Client: The target is a MerR family transcriptional regulator from Bacillaceae, possibly just one domain of it: MGSEFVGKLLKIGELAELAGVSKRTIDYYTQLGLLEPVRSETNYRYYPEESIEHLQLIHALKKQHLTLEEIRERLQLMKKQPAPMNEIIDKIEHLQEQMQHIQEEVLELKPLLKQLNEQQIKMMTKPLTQQGYALLHSLGILLGGNPFIYDFLSRK

The starting binder is: MTKEERREMIKILQQAVKDGFDEFLDILESGKFDIMEFLEAGVPLVTNALTLLKLQTEEAMDN

Predicted starting complex, target first:
């Protein structure tokens, strides 16, 4: 069942012409669920203008040898079907458990590090600067541009 | 935890994450830190950020 669309609608022939594909190809992808038409009051099949971009993506992914199922999965991500919020919470809680493990490991690491000389500590510290910047970048993304920390990626 | 307590905790954590981010960035920019300084600043920063994210997600679910 199609959804209500606000914007330009294309008949199958218009879509075929604009996308450079046959009507048969459009029918095939519609039957596979890769394209989603809308029905008019007269039950004619129309395609949203975004269908042009969807066809271009399908073509590009076929060139990369993705299967139709892999292509369908990529198109579903374009529809922005977000994970359920409870699934997001479960993921965060799992990460919190991992951080608690890391904190315990850090406490156990402290006395062992006292056995290292200056050169050994320098060797172990050398890669951490880049990892630290990567961590800050990841946190900025994860928090979605939180207004209180939005500037840390562009800090002057 | 009540909704009001959650909103207050969000405000506290937002400031703590901002302060922790600034502290961690200062450590990295100094170029004079060891592994323990890195971990002692980094672990609480990530921990607070995860808690903040959780509370913000729960707030969005309730609204």

Consultant: Every structure here, and every gain, loss or tie in binding, is computed rather than measured.

Client: Are Gln14Glu, Leu28Ile and Gln56Glu together harmful or helpful?

Consultant: Helpful, the predictions say. The glutamines, one on each binder helix, only graze the target's loop residue Asn146, whereas both glutamates hydrogen-bond to it, plausibly because carboxylates readily accept bonds from its amide. Ile28, in the first helix, keeps leucine's contacts with target Gly132 and Tyr133. No edit can be credited alone, but all three carry forward as the incumbent.

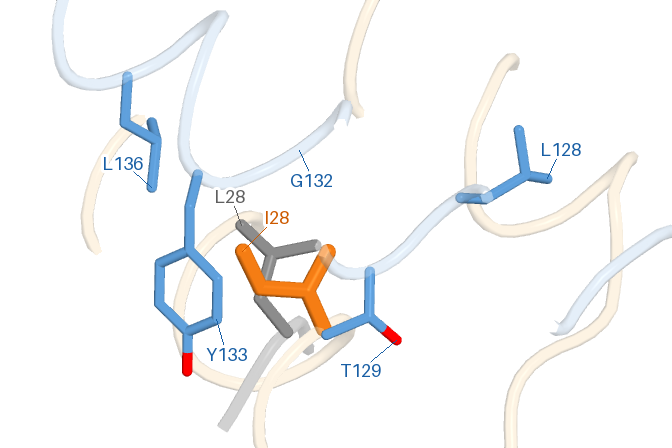
Leu28Ile near target Gly132 and Tyr133, with the old side chain gray, the new one orange and target residues blue. Dashes in these pictures mark polar contacts in a single prediction; the description keeps to bonds found in a majority of the models.

Client: What happens to binding with Ile28Met, Phe33Leu and Thr57Val?

Consultant: It is predicted to weaken. Met28 adds target Leu136, and Val57, in the second helix, adds target Met85 and Ile88. In the binder's loop, however, Phe33 rests on target Thr125 and Leu128, while Leu33 makes only a backbone hydrogen bond to Leu128. Losing the ring's broad surface may outweigh the additions.

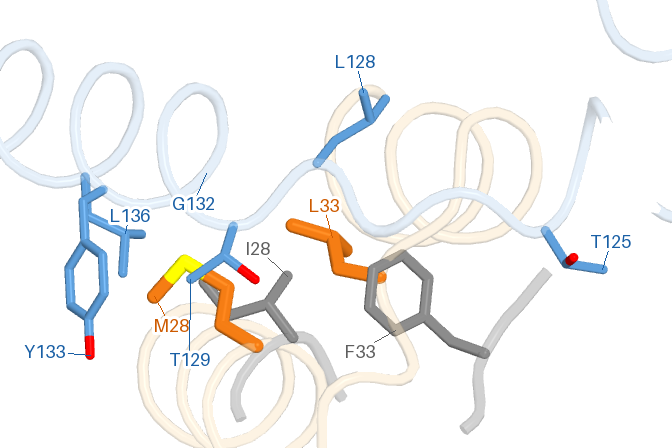
Ile28Met and Phe33Leu beside target Thr125, Leu128, Tyr133 and Leu136.

Client: Do Leu39Tyr, Leu45Gln and Leu52Ile make the binder stick better?

Consultant: No, predicted binding is far worse, with no reliable bound structure. In the incumbent, these second-helix leucines meet target Val106, Leu139, and Leu143 with Ile149, respectively. Polar groups may suit that oily surface poorly, though the cause cannot be isolated.

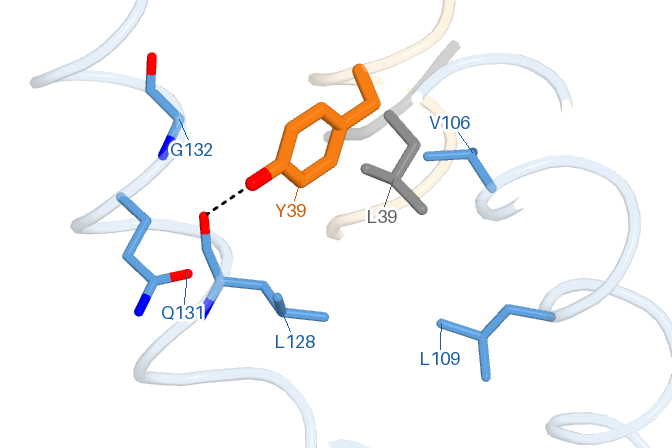
Leu39Tyr near target Val106 and Leu109.

Client: Where does the Leu50Met, Leu52His, Leu53Ala variant land relative to the incumbent?

Consultant: Far below it in the predictions. Along the second helix, Met50 adds target Met99, but His52 only skims Leu52's partners, target Leu143 and Ile149. Ala53 trades target Ile92 and Leu143 for Leu142. A polar ring and a tiny side chain probably leave this hydrophobic patch underfilled.

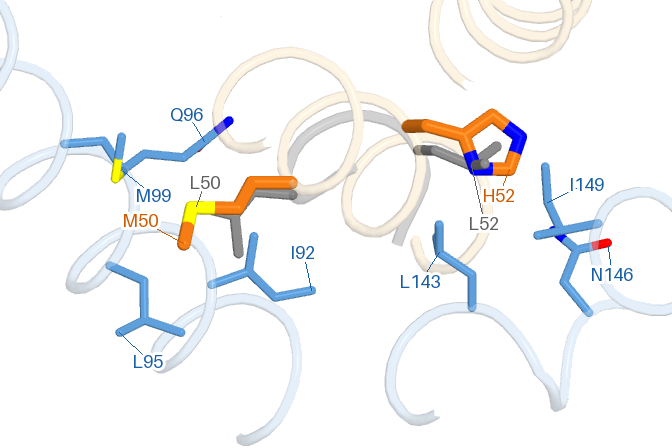
Leu50Met and Leu52His with target Leu95, Met99, Leu143 and Ile149.

Client: How is binding affected by Glu14Ala, Phe38Trp and Leu52Ile?

Consultant: Very negatively in the model, which finds no dependable complex. Alanine cannot make Glu14's hydrogen bond to target Asn146. Tryptophan may be too bulky where the second helix's Phe38 lies against target Leu128 and Gly132, and isoleucine reshapes position 52.

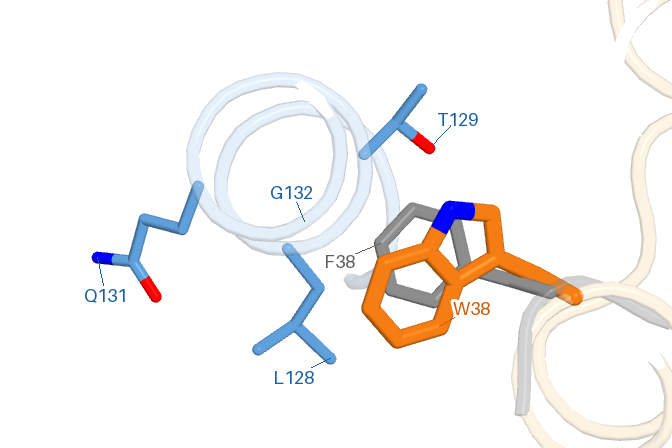
Phe38Trp beside target Leu128 and Gly132.

Client: Are Phe33Asn, Leu52Met and Leu53Ile harmful or helpful?

Consultant: Very harmful, by prediction. Asn33 swaps aromatic packing for a hydrogen bond to target Leu128's backbone, and Met52 scarcely reaches target Leu143. Ile53 adds target Leu142, but binder Glu14 loses its bond to Asn146. Even a hydrophobic replacement at 52 fits loosely, suggesting that shape matters.

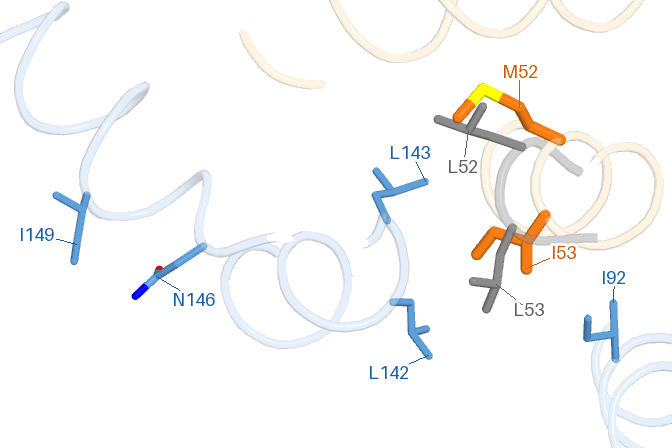
Leu53Ile and Leu52Met near target Ile92, Leu142, Leu143 and Ile149.

Client: What happens if we go with Glu14Gln, Ala49Ser and Leu53Ile?

Consultant: Modelled binding gets weaker. Gln14 keeps target Phe148 but loses the bond to Asn146, consistent with glutamate being useful there. Ser49, in the second helix, hardly meets target Leu139 and Leu143, just like alanine. Ile53 again adds target Leu142, while binder Leu52 leaves target Ile149.

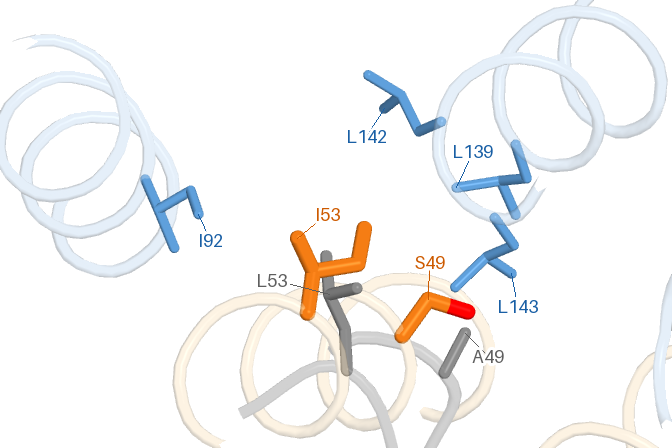
Leu53Ile and Ala49Ser with target Ile92, Leu139, Leu142 and Leu143.

Client: Would Phe33Ile, Phe38Ala and Leu39Phe tighten binding?

Consultant: No, they are expected to weaken it. Ile33 adds target Thr129 and Phe39 adds target Leu109, but Ala38 loses Gly132 and nearly all contact with Leu128. The target's glycine has no side chain, so it probably leaves a hollow that a ring covers and alanine cannot.

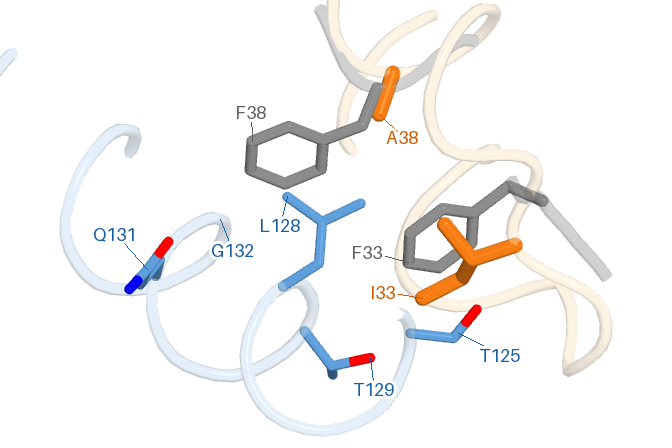
Phe33Ile and Phe38Ala near target Leu128, Thr129 and Gly132.

Client: Where does a variant with Phe24Thr, Leu53Tyr and Met61Arg land?

Consultant: Far below the incumbent, as computed. Phe24, in the first helix, spans target Gly132, Leu135 and Leu136; threonine reaches only Leu136. Tyr53 adds target Ile88 and Leu142, and Arg61, near the binder's end, hydrogen-bonds to target Asn86. The lost ring may cost more than these supply, and binder Glu58 also comes close to the like-charged target Glu93.

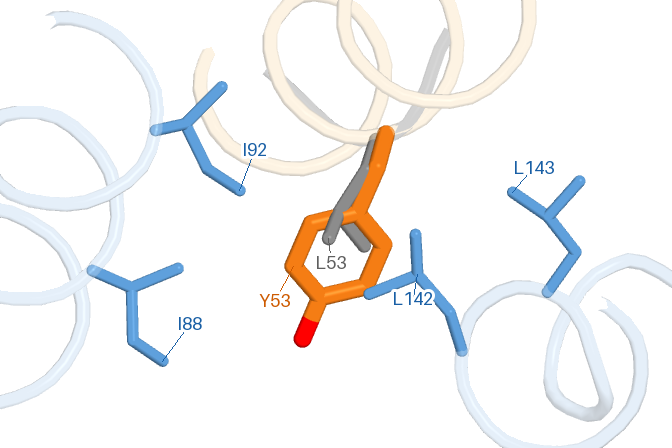
Leu53Tyr among target Ile88, Ile92, Leu142 and Leu143.

Client: How do Phe24Ser, Thr57Met and Glu58Val affect binding?

Consultant: Very negatively, the predictions suggest. Ser24 likewise retains only target Leu136. Late in the second helix, Met57 extends from target Ile89 to Met85 and Ile88, while Val58, like glutamate, just brushes Ile89. A small polar residue at 24 again accompanies a large drop, hinting that the site needs hydrophobic bulk.

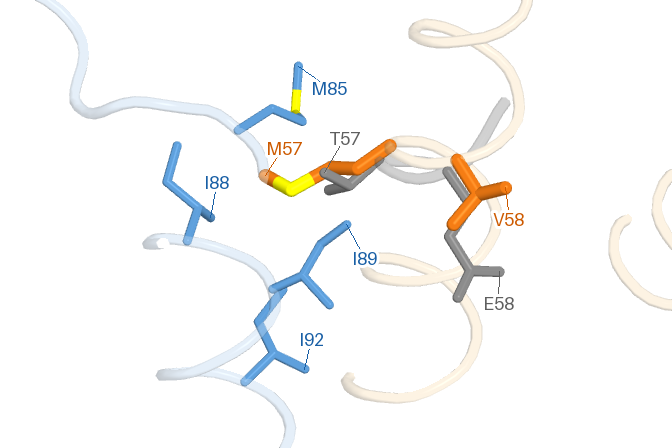
Thr57Met and Glu58Val beside target Met85, Ile88 and Ile89.

Client: Is the combination of Asp34Asn, Met36Leu and Ala49Glu harmful or helpful?

Consultant: Very harmful, apparently: no trustworthy complex is predicted. The binder's loop residue Asp34 makes little contact, but neighboring Met36 stretches across target Val106, Lys110 and Leu113, which shorter leucine may not manage. Glu49 would also put a charge beside target Leu139 and Leu143, where burial should be costly.

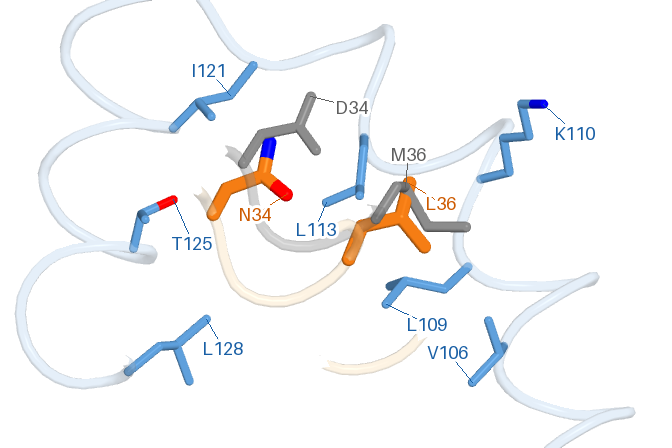
Met36Leu and Asp34Asn, laid onto the incumbent's pose, near target Lys110, Leu113, Ile121 and Thr125.

Client: What happens to binding with Val17Trp, Leu52Val and Glu56Tyr?

Consultant: It is predicted to fall sharply, again without a credible binding position. Val17, in the first helix, shares target Ile149 with Leu52. Tryptophan could crowd that spot while valine reaches less far, and Tyr56 removes a carboxylate that bonds to target Asn146.

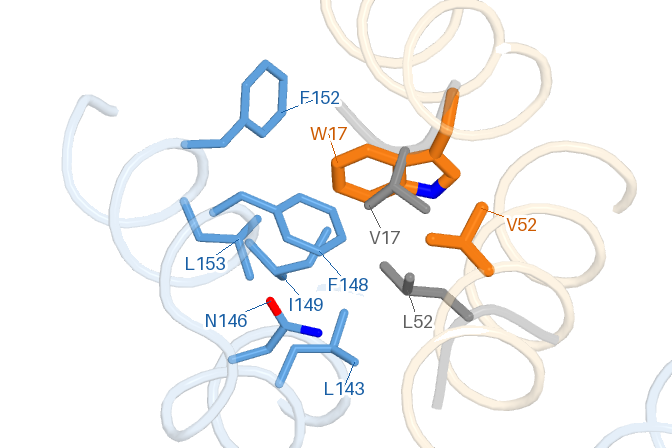
Val17Trp and Leu52Val near target Leu143, Phe148 and Ile149.

Client: Do Lys18Glu, Leu25Met and Val43Ile make it hold the target better?

Consultant: No, computed binding is worse. In the first helix, Glu18 gains a salt bridge to target Arg155 but gives up lysine's contacts with Ile149 and Phe152. Met25 adds target Tyr133, and the second helix's Ile43 adds Val106. Lysine's long hydrocarbon stem may matter, as may the lost salt bridge between binder Asp22 and target Lys156.

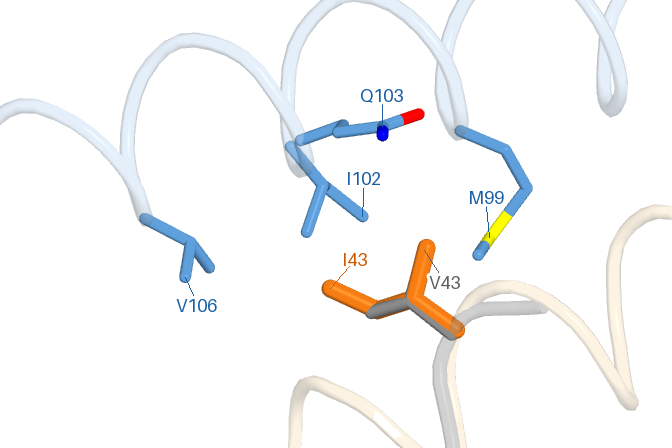
Val43Ile with target Met99, Gln103 and Val106.

Client: Where does the Glu14Arg, Met36Leu, Phe38His variant stand against the incumbent?

Consultant: Far below it in the model, with no convincing complex. Arg14 reverses the charge beside target Asn146, and His38 offers a smaller, more polar ring to target Leu128 and Gly132. Met36Leu again accompanies a lost binding position, though never on its own.

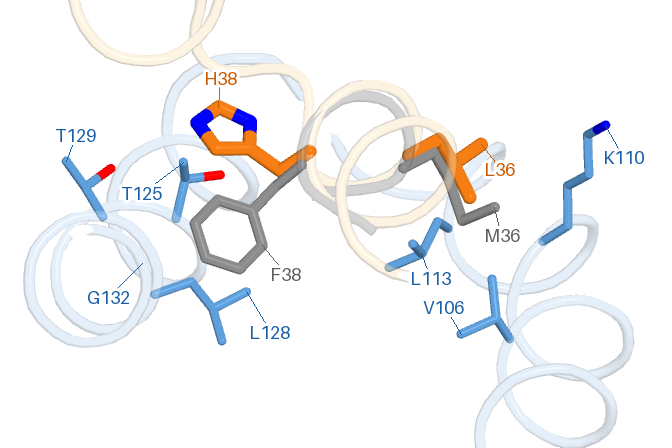
Met36Leu and Phe38His near target Val106, Leu113, Leu128 and Gly132.

Client: How is binding affected by Phe33Tyr, Leu39Ile and Lys54Tyr?

Consultant: Very negatively, by prediction. Tyr33 gains hydrogen bonds to target Thr125 and Thr129, and Ile39 keeps Val106. In the second helix, Tyr54 replaces lysine's salt bridge to target Glu93 with a hydrogen bond, and binder Thr51 loses its bond to target Gln96. Losing the charge pair may contribute, but the contacts hardly explain so large a drop.

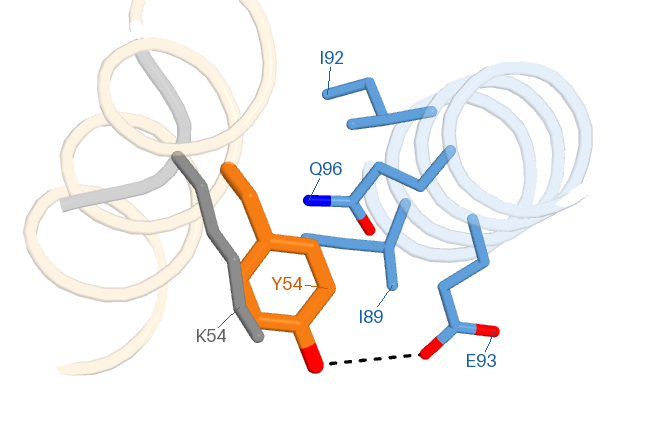
Lys54Tyr beside target Ile89, Ile92, Glu93 and Gln96.

Client: Are Leu25Ile, Leu39Tyr and Val46Ile harmful or helpful?

Consultant: Harmful, the model suggests. Each keeps its target partners: Leu136 for Ile25, Val106 for Tyr39, and Met99 and Leu135 for Ile46 in the second helix. Binder Glu29 and Leu52 lose target Tyr133 and Ile149, respectively, but no clear cause emerges. Tyr39 evidently does not by itself prevent a modelled complex.

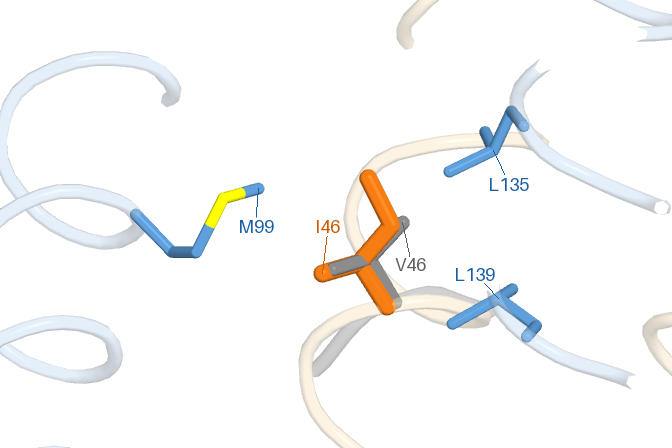
Val46Ile with target Met99, Leu135 and Leu139.

Client: What happens if we go with Phe38Tyr, Glu40Met and Pro44Lys?

Consultant: Predicted binding improves. Tyr38 preserves the ring's packing on target Leu128 and Gly132 and adds hydrogen bonds to their backbone. Glu40 has only a glancing contact with target Lys110, whereas Met40 settles on hydrophobic Val106 and Leu107. Neither residue at 44 has a steady target contact, though replacing proline might stabilize the second helix. The credit cannot be divided, and all three edits join the incumbent.

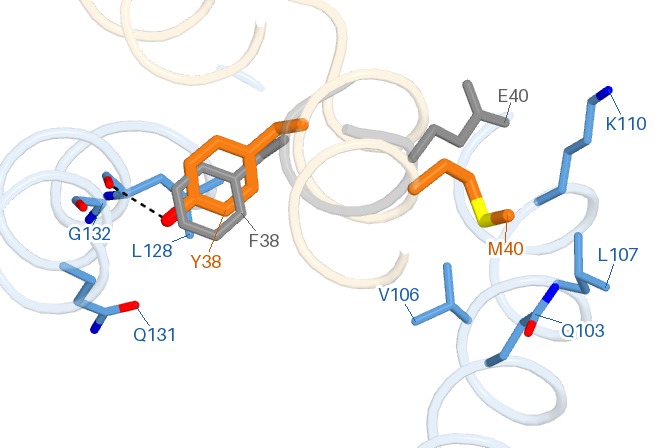
Phe38Tyr and Glu40Met beside target Val106, Leu107, Leu128 and Gly132.

Client: Do Phe24Leu, Tyr38Gln and Val46Ser make the binder stick better?

Consultant: No, predicted binding is far worse, and the binder shifts position. Leu24 leaves target Gly132, Leu135 and Leu136 for Phe152. Gln38 trades the ring's contacts for a hydrogen bond to target Tyr133, and Ser46 loses Leu135. Removing both rings over target Gly132 probably unseats the binder.

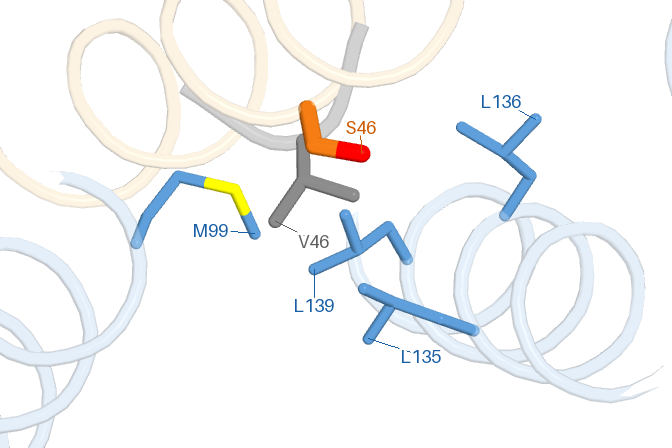
Val46Ser near target Met99 and Leu135.

Client: Which design is best overall?

Consultant: The one carrying Gln14Glu, Leu28Ile, Phe38Tyr, Glu40Met, Pro44Lys and Gln56Glu. It is predicted to bind far better than the starting binder, with a confidently modelled interface: MTKEERREMIKILEQAVKDGFDEFLDIIESGKFDIMEYLMAGVKLVTNALTLLKLETEEAMDN

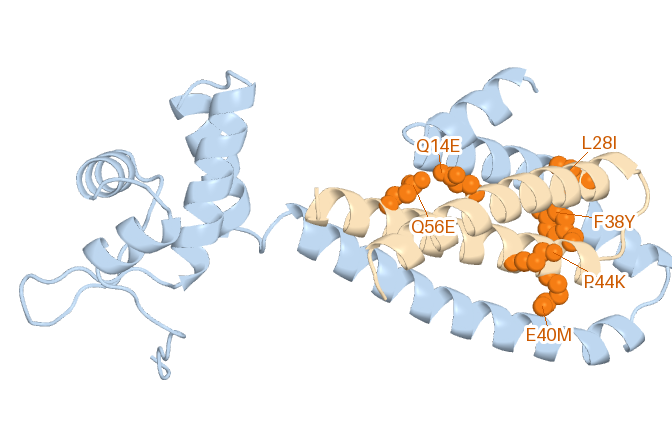
The whole final complex, with the target pale blue, the binder pale orange and side chains that differ from the start as orange spheres.

Client: What does this target want from a binder?

Consultant: The predictions favor two helices presenting a long hydrophobic face, though edits always come in groups, so individual preferences are inferences. Aromatic binder residues cover one region: Phe24 and Tyr38 around target Gly132, with Phe33 against Leu128. Met36 and Met40 reach the target helix bearing Val106, Val46 meets Met99 and Leu135, and Leu52 and Leu53 meet Ile149 and Ile92. Polar partners complete the interface: binder Glu14 and Glu56 for target Asn146, Lys54 for Glu93, and Asp22 for Lys156.

The predictions disfavor shrinking the rings at 24 and 38, placing charge at 49, or replacing Leu52, even with another hydrophobic residue. Extra contacts alone are not enough: many variants that add them while giving up existing packing or charge pairs are predicted to bind worse.